Researcher: The target is the bacterial ATP-dependent helicase HrpB: MPSGSRVRVDYADPAAPVLAVKLQETFGWADAPRVAGGRVPVLLHLLSPAGRPVAVTADLASFWRTGYPQVRAELRGRYPRHPWPEDPTTAEPTRRAAPRRR

The starting antibody Fv is: VH: QVQLVESGGGLVKPGGSLRLSCAASGFTFSDEAMTWIRQAPGQGLEWVSYISFDGSTTYYADSVKGRFTISRDNAKNSLFLQMNSLRVEDTAVYYCARSGFIGIFDVWGQGTTVTVSS VL: DIQMTQSPSSLSASVGDRVTITCRASQSISSELNWYQQKPGKAPKLLIYAASYLQSGVPSRFSGSGSGTDFTLTISSLQPEDFATYYCQQFYDYTNLTFGQGTRLEIK

A model of the two together, with the target as the first chain:
Amino acid sequence: MPSGSRVRVDYADPAAPVLAVKLQETFGWADAPRVAGGRVPVLLHLLSPAGRPVAVTADLASFWRTGYPQVRAELRGRYPRHPWPEDPTTAEPTRRAAPRRR
Amino acid sequence: QVQLVESGGGLVKPGGSLRLSCAASGFTFSDEAMTWIRQAPGQGLEWVSYISFDGSTTYYADSVKGRFTISRDNAKNSLFLQMNSLRVEDTAVYYCARSGFIGIFDVWGQGTTVTVSS
Amino acid sequence: DIQMTQSPSSLSASVGDRVTITCRASQSISSELNWYQQKPGKAPKLLIYAASYLQSGVPSRFSGSGSGTDFTLTISSLQPEDFATYYCQQFYDYTNLTFGQGTRLEIK
Repeated sequence: MPSGSRVRVDYADPAAPVLAVKLQETFGWADAPRVAGGRVPVLLHLLSPAGRPVAVTADLASFWRTGYPQVRAELRGRYPRHPWPEDPTTAEPTRRAAPRRR
Repeated sequence: QVQLVESGGGLVKPGGSLRLSCAASGFTFSDEAMTWIRQAPGQGLEWVSYISFDGSTTYYADSVKGRFTISRDNAKNSLFLQMNSLRVEDTAVYYCARSGFIGIFDVWGQGTTVTVSS
Repeated sequence: DIQMTQSPSSLSASVGDRVTITCRASQSISSELNWYQQKPGKAPKLLIYAASYLQSGVPSRFSGSGSGTDFTLTISSLQPEDFATYYCQQFYDYTNLTFGQGTRLEIK
């Protein structure tokens, strides 16, 4: 993973693979990863910094446009130490809160 | 074990008001977004309103904007829908639903009936 | 508004039949579509989320497929308890969720 976290794709249904990942670890991604040589997209279960369900998408590029603004508005107040970039496609991934600022 | 129970439905005249409640149990209510969905007699499902887990973000269907207000009390595990300026077309069974992932309704209550009639 | 159109509006089938219900979106919604089952007098129940992912506790005879604008719910071998109305619902637009009009399935 770009953030250095280890994650596993869930292949309980091999035609429908799932990756559960914290949303901030997907910053910098243009699209979800694919498997089977790029033929099968992976469904993302996007999680809060605390690991709670937030959103589901197989089309991350679309999610960045249509869903992320709402998610950012909802979560930045509860997780103020995490970065919540307006354009996540150019941000660096992280799974941890930013260092405290004064 | 996970349960949602609606209450507060009834008969009301056009222009009237009604407040619906939804009591949640069996999960951490303050971690979950919540939604109201309605179904007019003999009709399909219509999304009504959404509230984020902490109440900071709300959305409304165009048909109810300005008349309905969604709210929650996380200390009491309760969701509310204040319905003002009611119209005959608001007649429906109203369901509360949990939206663990946004837009995916994995737990529903059994509904409470609102009838708007002169 | 993203309009969701289901077909057929109703159908009758026998126990053991393979049943297919379709849902068409007025624009591409990627795979961001759910299927719900509603029995008379009961609340809806989530069957399939994100087009093809089976919700926990749902029998494996239910499956979903499709992406973009055209989606299908399939019941591989119809059971008596599958008499219900089925709804598709898009979650592509978080600010204006919409449902299909429903497909009523009757058991002969």

How does it sit?

Modeller: All structures and binding effects here come from computation, not measurement. HC and LC mark the antibody's heavy and light chains, each numbered sequentially; unmarked residues are the target's.

HC Phe101 lies across His45 and the stretch from Pro53 to Val56, while HC Ile102 hydrogen-bonds to Val54, backbone to backbone. CDR-H2 meets the helical face from Gln70 to Arg78, and HC Asp31 forms a salt bridge with Arg52. LC Tyr49 and LC Tyr53 cover Leu43.

Researcher: Gain, loss or no change from HC D31W with HC S52Y?

Modeller: A predicted loss. Tryptophan still touches Arg52 but cannot form the salt bridge. Tyrosine meets Glu74 as the serine did, while HC Tyr50 loses its hydrogen bond there. Either missing polar link could be responsible. The start remains the incumbent, our best design so far.

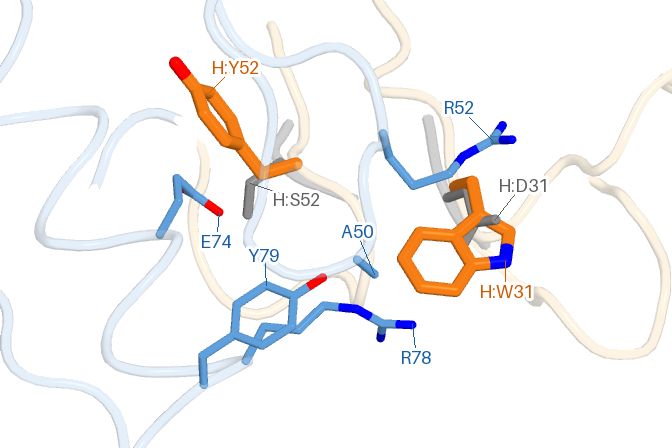
HC D31W and HC S52Y near Arg52 and Glu74, with old side chains gray, new ones orange and target residues blue. These views use one predicted model apiece and draw its polar contacts as dashes; the discussion ignores those that don't recur across predictions.

Researcher: What's the likely effect of HC I102S with LC Y92D?

Modeller: Likely a large loss in binding. Serine keeps the backbone bond to Val54 and adds another, while aspartate replaces ring packing against Thr66 with a hydrogen bond. Those bonds may not repay the cost of taking polar groups out of water.

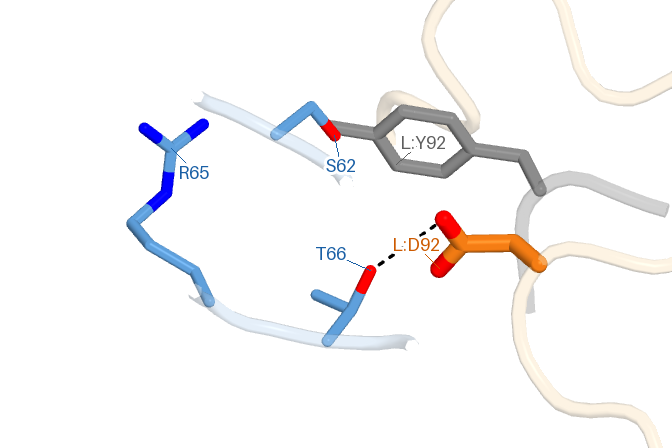
LC Y92D beside Ser62, Arg65 and Thr66.

Researcher: Can HC F101Q with HC I104L out-bind the incumbent?

Modeller: No, it is predicted to fall short. Leucine preserves the Val56 contact, but glutamine holds only Pro53 and Val54, giving up His45, Ala55 and Val56. LC Tyr49 also loses its bond to His45. This largely nonpolar patch probably suits a flat ring better than an amide.

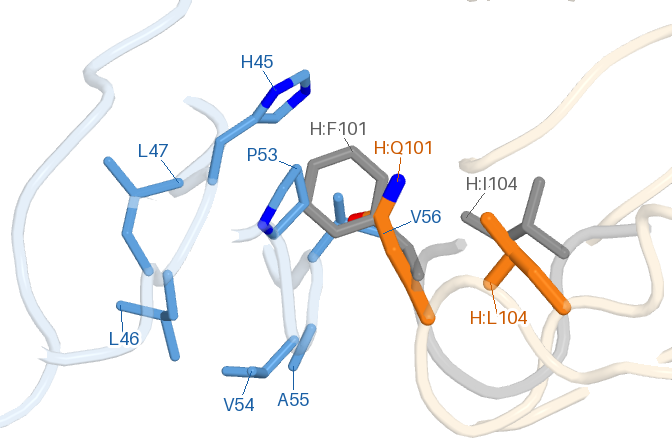
HC F101Q and HC I104L against His45 and Pro53 through Val56.

Researcher: Sort HC D31Y with HC Y59V: stronger binder, weaker binder or no change.

Modeller: Weaker, as modelled. The new tyrosine reaches Arg52 and Arg78 but forfeits the salt bridge, and the short valine only grazes Gln70, where a ring used to rest. Both swaps could contribute.

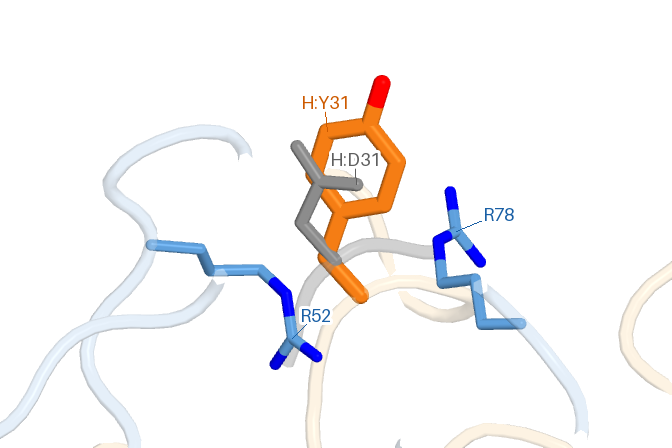
HC D31Y with Arg52 and Arg78.

Researcher: Should HC T57H with LC T95S be avoided?

Modeller: No, it boosts predicted binding. In CDR-H2, histidine keeps threonine's contact with Glu74 and extends to Ala73. LC position 95 hardly reaches Gln70 with either residue. Wider coverage of the helix is a plausible cause, though neither swap is tested alone. Both enter the incumbent.

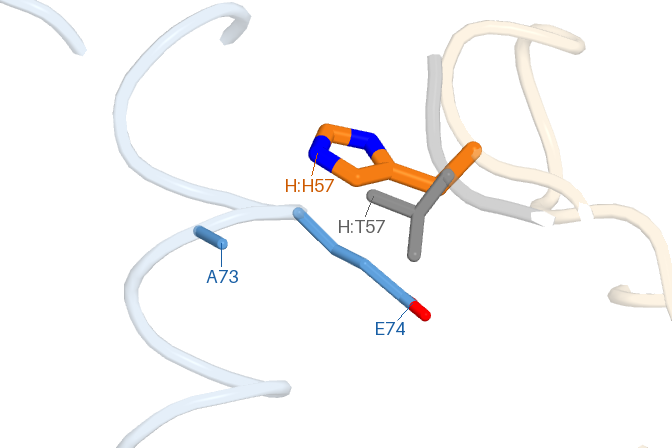
HC T57H beside Ala73 and Glu74.

Researcher: Gain, loss or no change from LC A50W with LC Y94W?

Modeller: A computed loss. The first tryptophan spreads from Leu43 to Val56 through Asp59; the second adds Ala55, Phe63 and Val71 to Gly67 and Gln70. However, LC Glu32 loses its hydrogen bond to Thr57, and LC Tyr92 leaves Thr66. The added bulk may unsettle its neighbours.

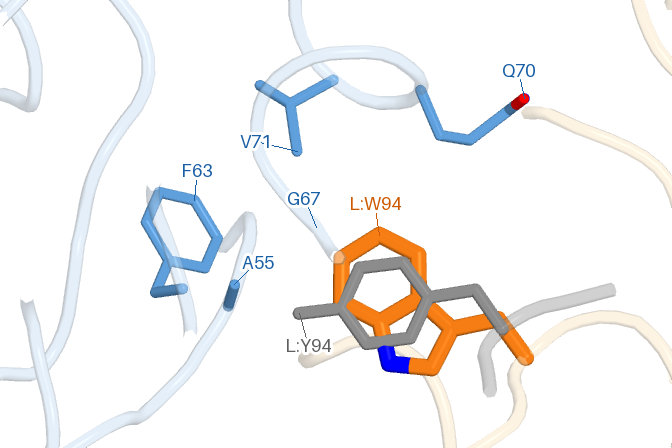
LC Y94W among Ala55, Phe63, Gly67, Gln70 and Val71.

Researcher: What's the likely effect of LC E32R with LC F91W?

Modeller: Binding is expected to fall sharply. Arginine trades the Thr57 hydrogen bond for bonds to Ser62 and Thr66, and tryptophan presses on Val56, which phenylalanine only brushed. These contacts don't explain the drop; reversed charge or crowding might.

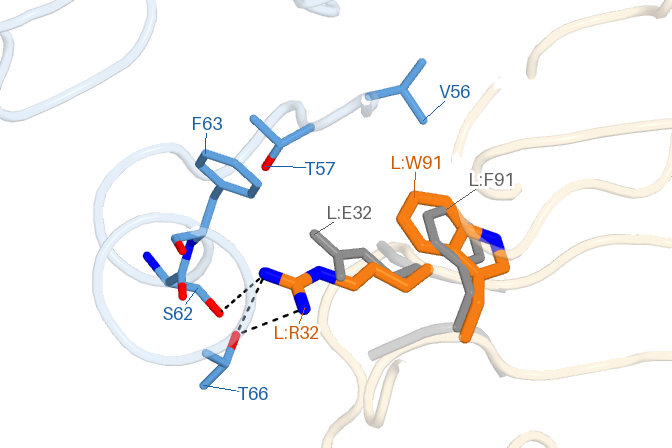
LC E32R and LC F91W near Val56, Thr57, Ser62 and Thr66.

Researcher: Can HC D54E with HC Y59W beat the incumbent?

Modeller: No, its modelled binding is weaker. The longer glutamate forms a salt bridge with Arg78, where aspartate had no lasting contact, and tryptophan stays on Gln70. Packing around Glu74 shifts, though: HC Phe53 gains it while HC Tyr50 and HC His57 lose it. That exchange may outweigh the bridge.

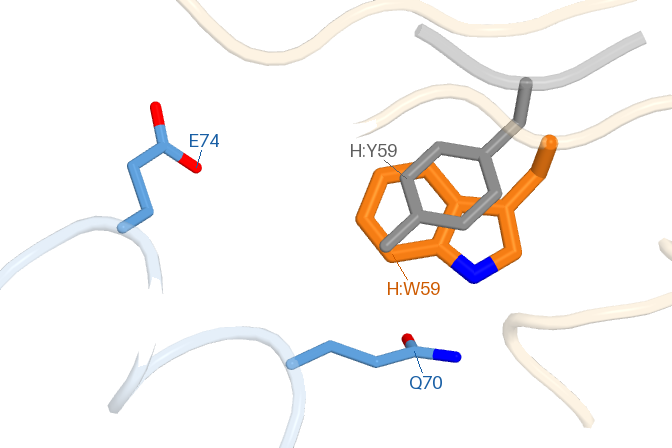
HC Y59W beside Gln70 and Glu74.

Researcher: Where does LC E32D with LC Y92H belong: stronger, weaker or unchanged?

Modeller: Stronger, by prediction, so both swaps join the incumbent. The shorter aspartate gives up the Thr57 bond and has no stable target partner, while histidine rests on Thr66 as tyrosine did. Smaller residues may fit more easily here, but the contacts offer no clear reason.

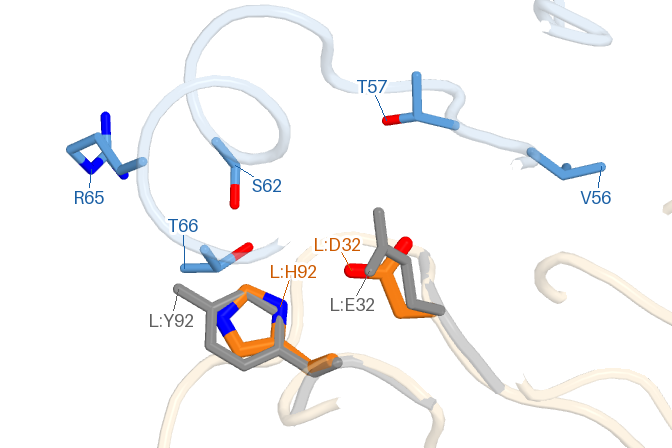
LC Y92H and LC E32D near Thr57, Ser62 and Thr66.

Researcher: Should HC E32D with LC S31T be avoided?

Modeller: Not necessarily; this step is predicted to be neutral. Neither acid at HC position 32 steadily engages the target, and threonine, like serine, only skims Ala58. These are conservative swaps at the margin, and neither is kept.

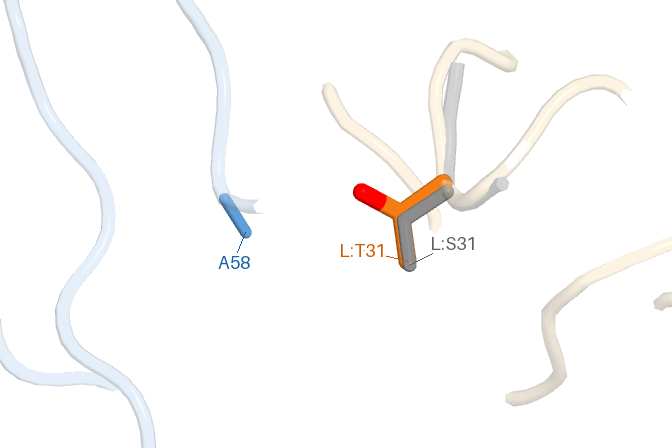
LC S31T beside Ala58.

Researcher: Gain, loss or no change from HC G100K with HC I104V?

Modeller: No real computed change, so the incumbent stays. Lysine makes as little contact with Pro53 and Val54 as glycine did. The smaller valine draws back from Val56, but LC Phe91 now meets that residue, perhaps compensating.

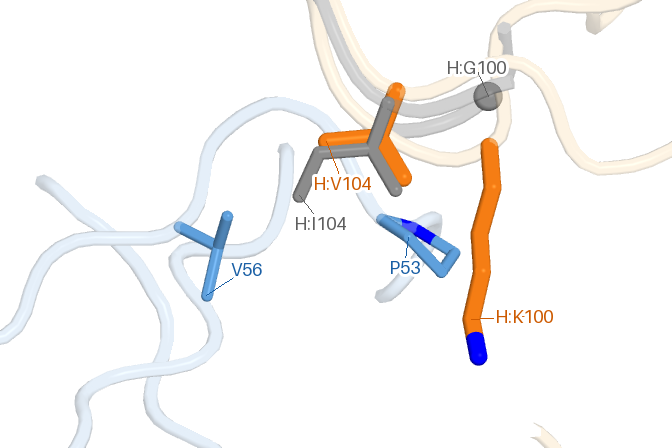
HC G100K and HC I104V near Pro53 and Val56.

Researcher: What's the likely effect of HC H57V with HC F101M?

Modeller: Likely a loss in binding. Valine still covers Ala73 and Glu74, and methionine spans Pro53 through Val56 but misses His45. New hydrogen bonds elsewhere, to Gln70 and Arg78, don't rescue it. Losing either ring could matter.

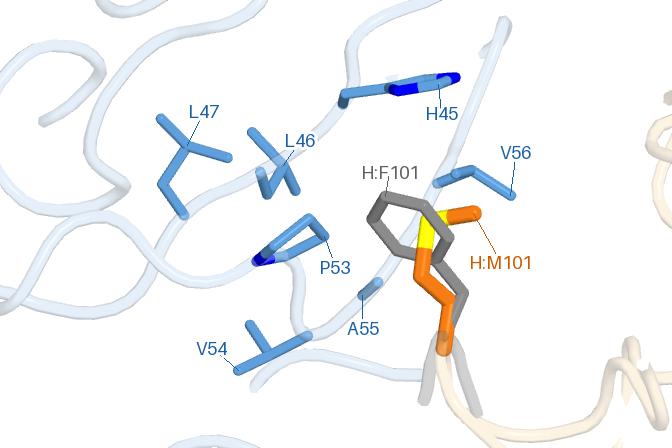
HC F101M against His45 and Pro53 through Val56.

Researcher: Can HC D31Y with HC F101L out-bind the incumbent?

Modeller: No, the prediction puts it far behind. Tyrosine touches Arg52 without pairing with its charge, and leucine keeps Pro53 through Val56 but loses His45. The two costs may add up, and hydrophobicity alone may not replace phenylalanine's reach.

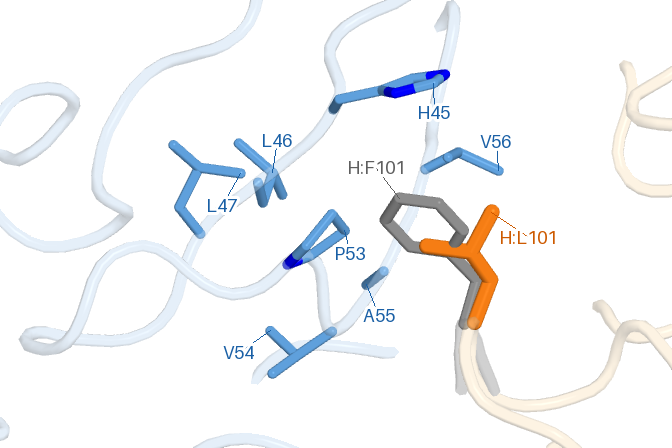
HC F101L with His45 and Pro53 through Val56.

Researcher: Sort LC S30G with LC Y49D: stronger, weaker or unchanged.

Modeller: Predicted weaker. In the incumbent, LC Ser30 hydrogen-bonds to Asp59 and Ser62; glycine loses both. The framework residue LC Tyr49 lies against Leu43, His45 and Val56 and bonds to His45, whereas aspartate scarcely reaches Leu43. Either loss could account for the result.

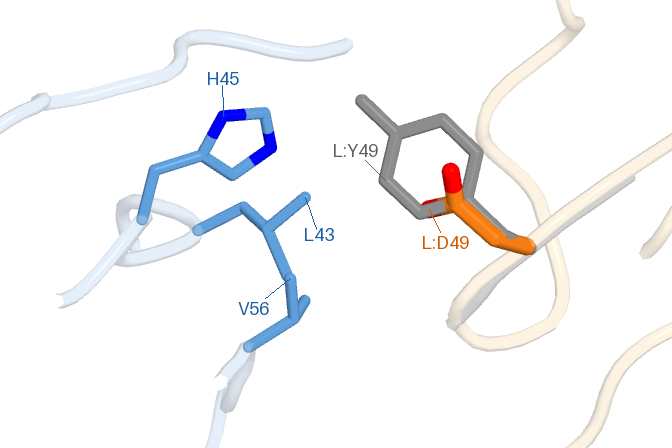
LC Y49D near Leu43, His45 and Val56.

Researcher: Should HC G100L with LC S30N be avoided?

Modeller: Not necessarily; expected binding is about the same. Asparagine preserves serine's bonds to Asp59 and Ser62. Leucine settles against Pro53, but LC Tyr49 slips off Val56 and LC His92 off Thr66, possibly cancelling any benefit. Neither swap is kept.

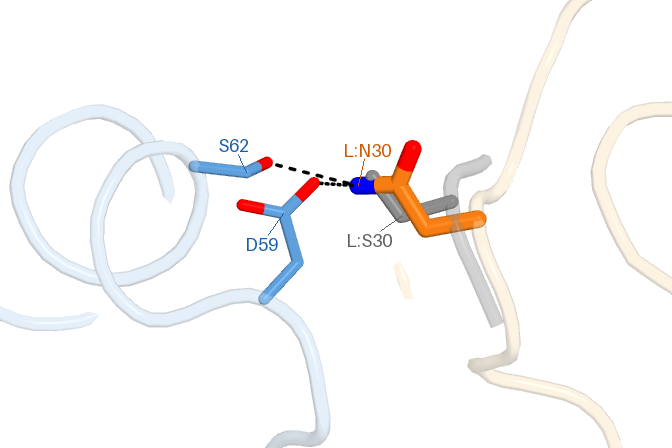
LC S30N beside Asp59 and Ser62.

Researcher: Which design comes out best overall?

Modeller: The one carrying HC T57H, LC T95S, LC E32D and LC Y92H, which has a confidently modelled interface and is predicted to bind better than the start: VH: QVQLVESGGGLVKPGGSLRLSCAASGFTFSDEAMTWIRQAPGQGLEWVSYISFDGSHTYYADSVKGRFTISRDNAKNSLFLQMNSLRVEDTAVYYCARSGFIGIFDVWGQGTTVTVSS VL: DIQMTQSPSSLSASVGDRVTITCRASQSISSDLNWYQQKPGKAPKLLIYAASYLQSGVPSRFSGSGSGTDFTLTISSLQPEDFATYYCQQFHDYSNLTFGQGTRLEIK

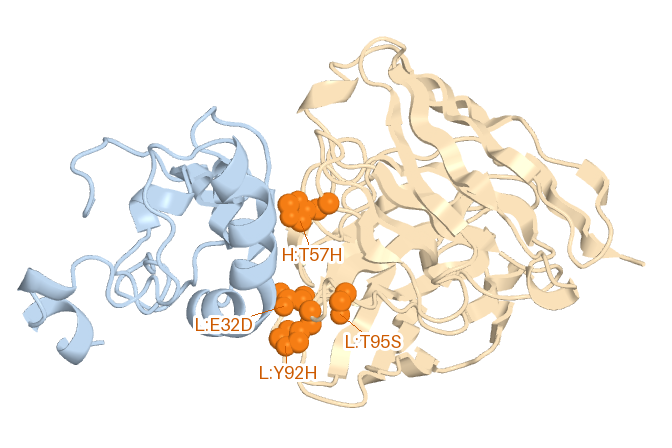
The whole final complex, with the target pale blue, the binder pale orange and side chains that differ from the start as orange spheres.

Researcher: What does this target want from a binder?

Modeller: Every step pairs two swaps, so preferences at single positions are inferences. The predictions favor phenylalanine at HC 101 and tyrosine at LC 49 over the strands around His45 and Val56, with an acid at HC 31 facing Arg52. Along the helical surface, they favor HC Tyr50 and HC His57 on Glu74, HC Tyr59 on Gln70, and LC His92 on Thr66, accompanied by a short acid at LC 32. LC 30 suits a small hydrogen-bonding residue, while HC 100 tolerates larger side chains.

They disfavor giving up the Arg52 salt bridge, replacing the central rings with polar or aliphatic groups, and loading the light chain's contact surface with tryptophan or arginine, even when that adds contacts.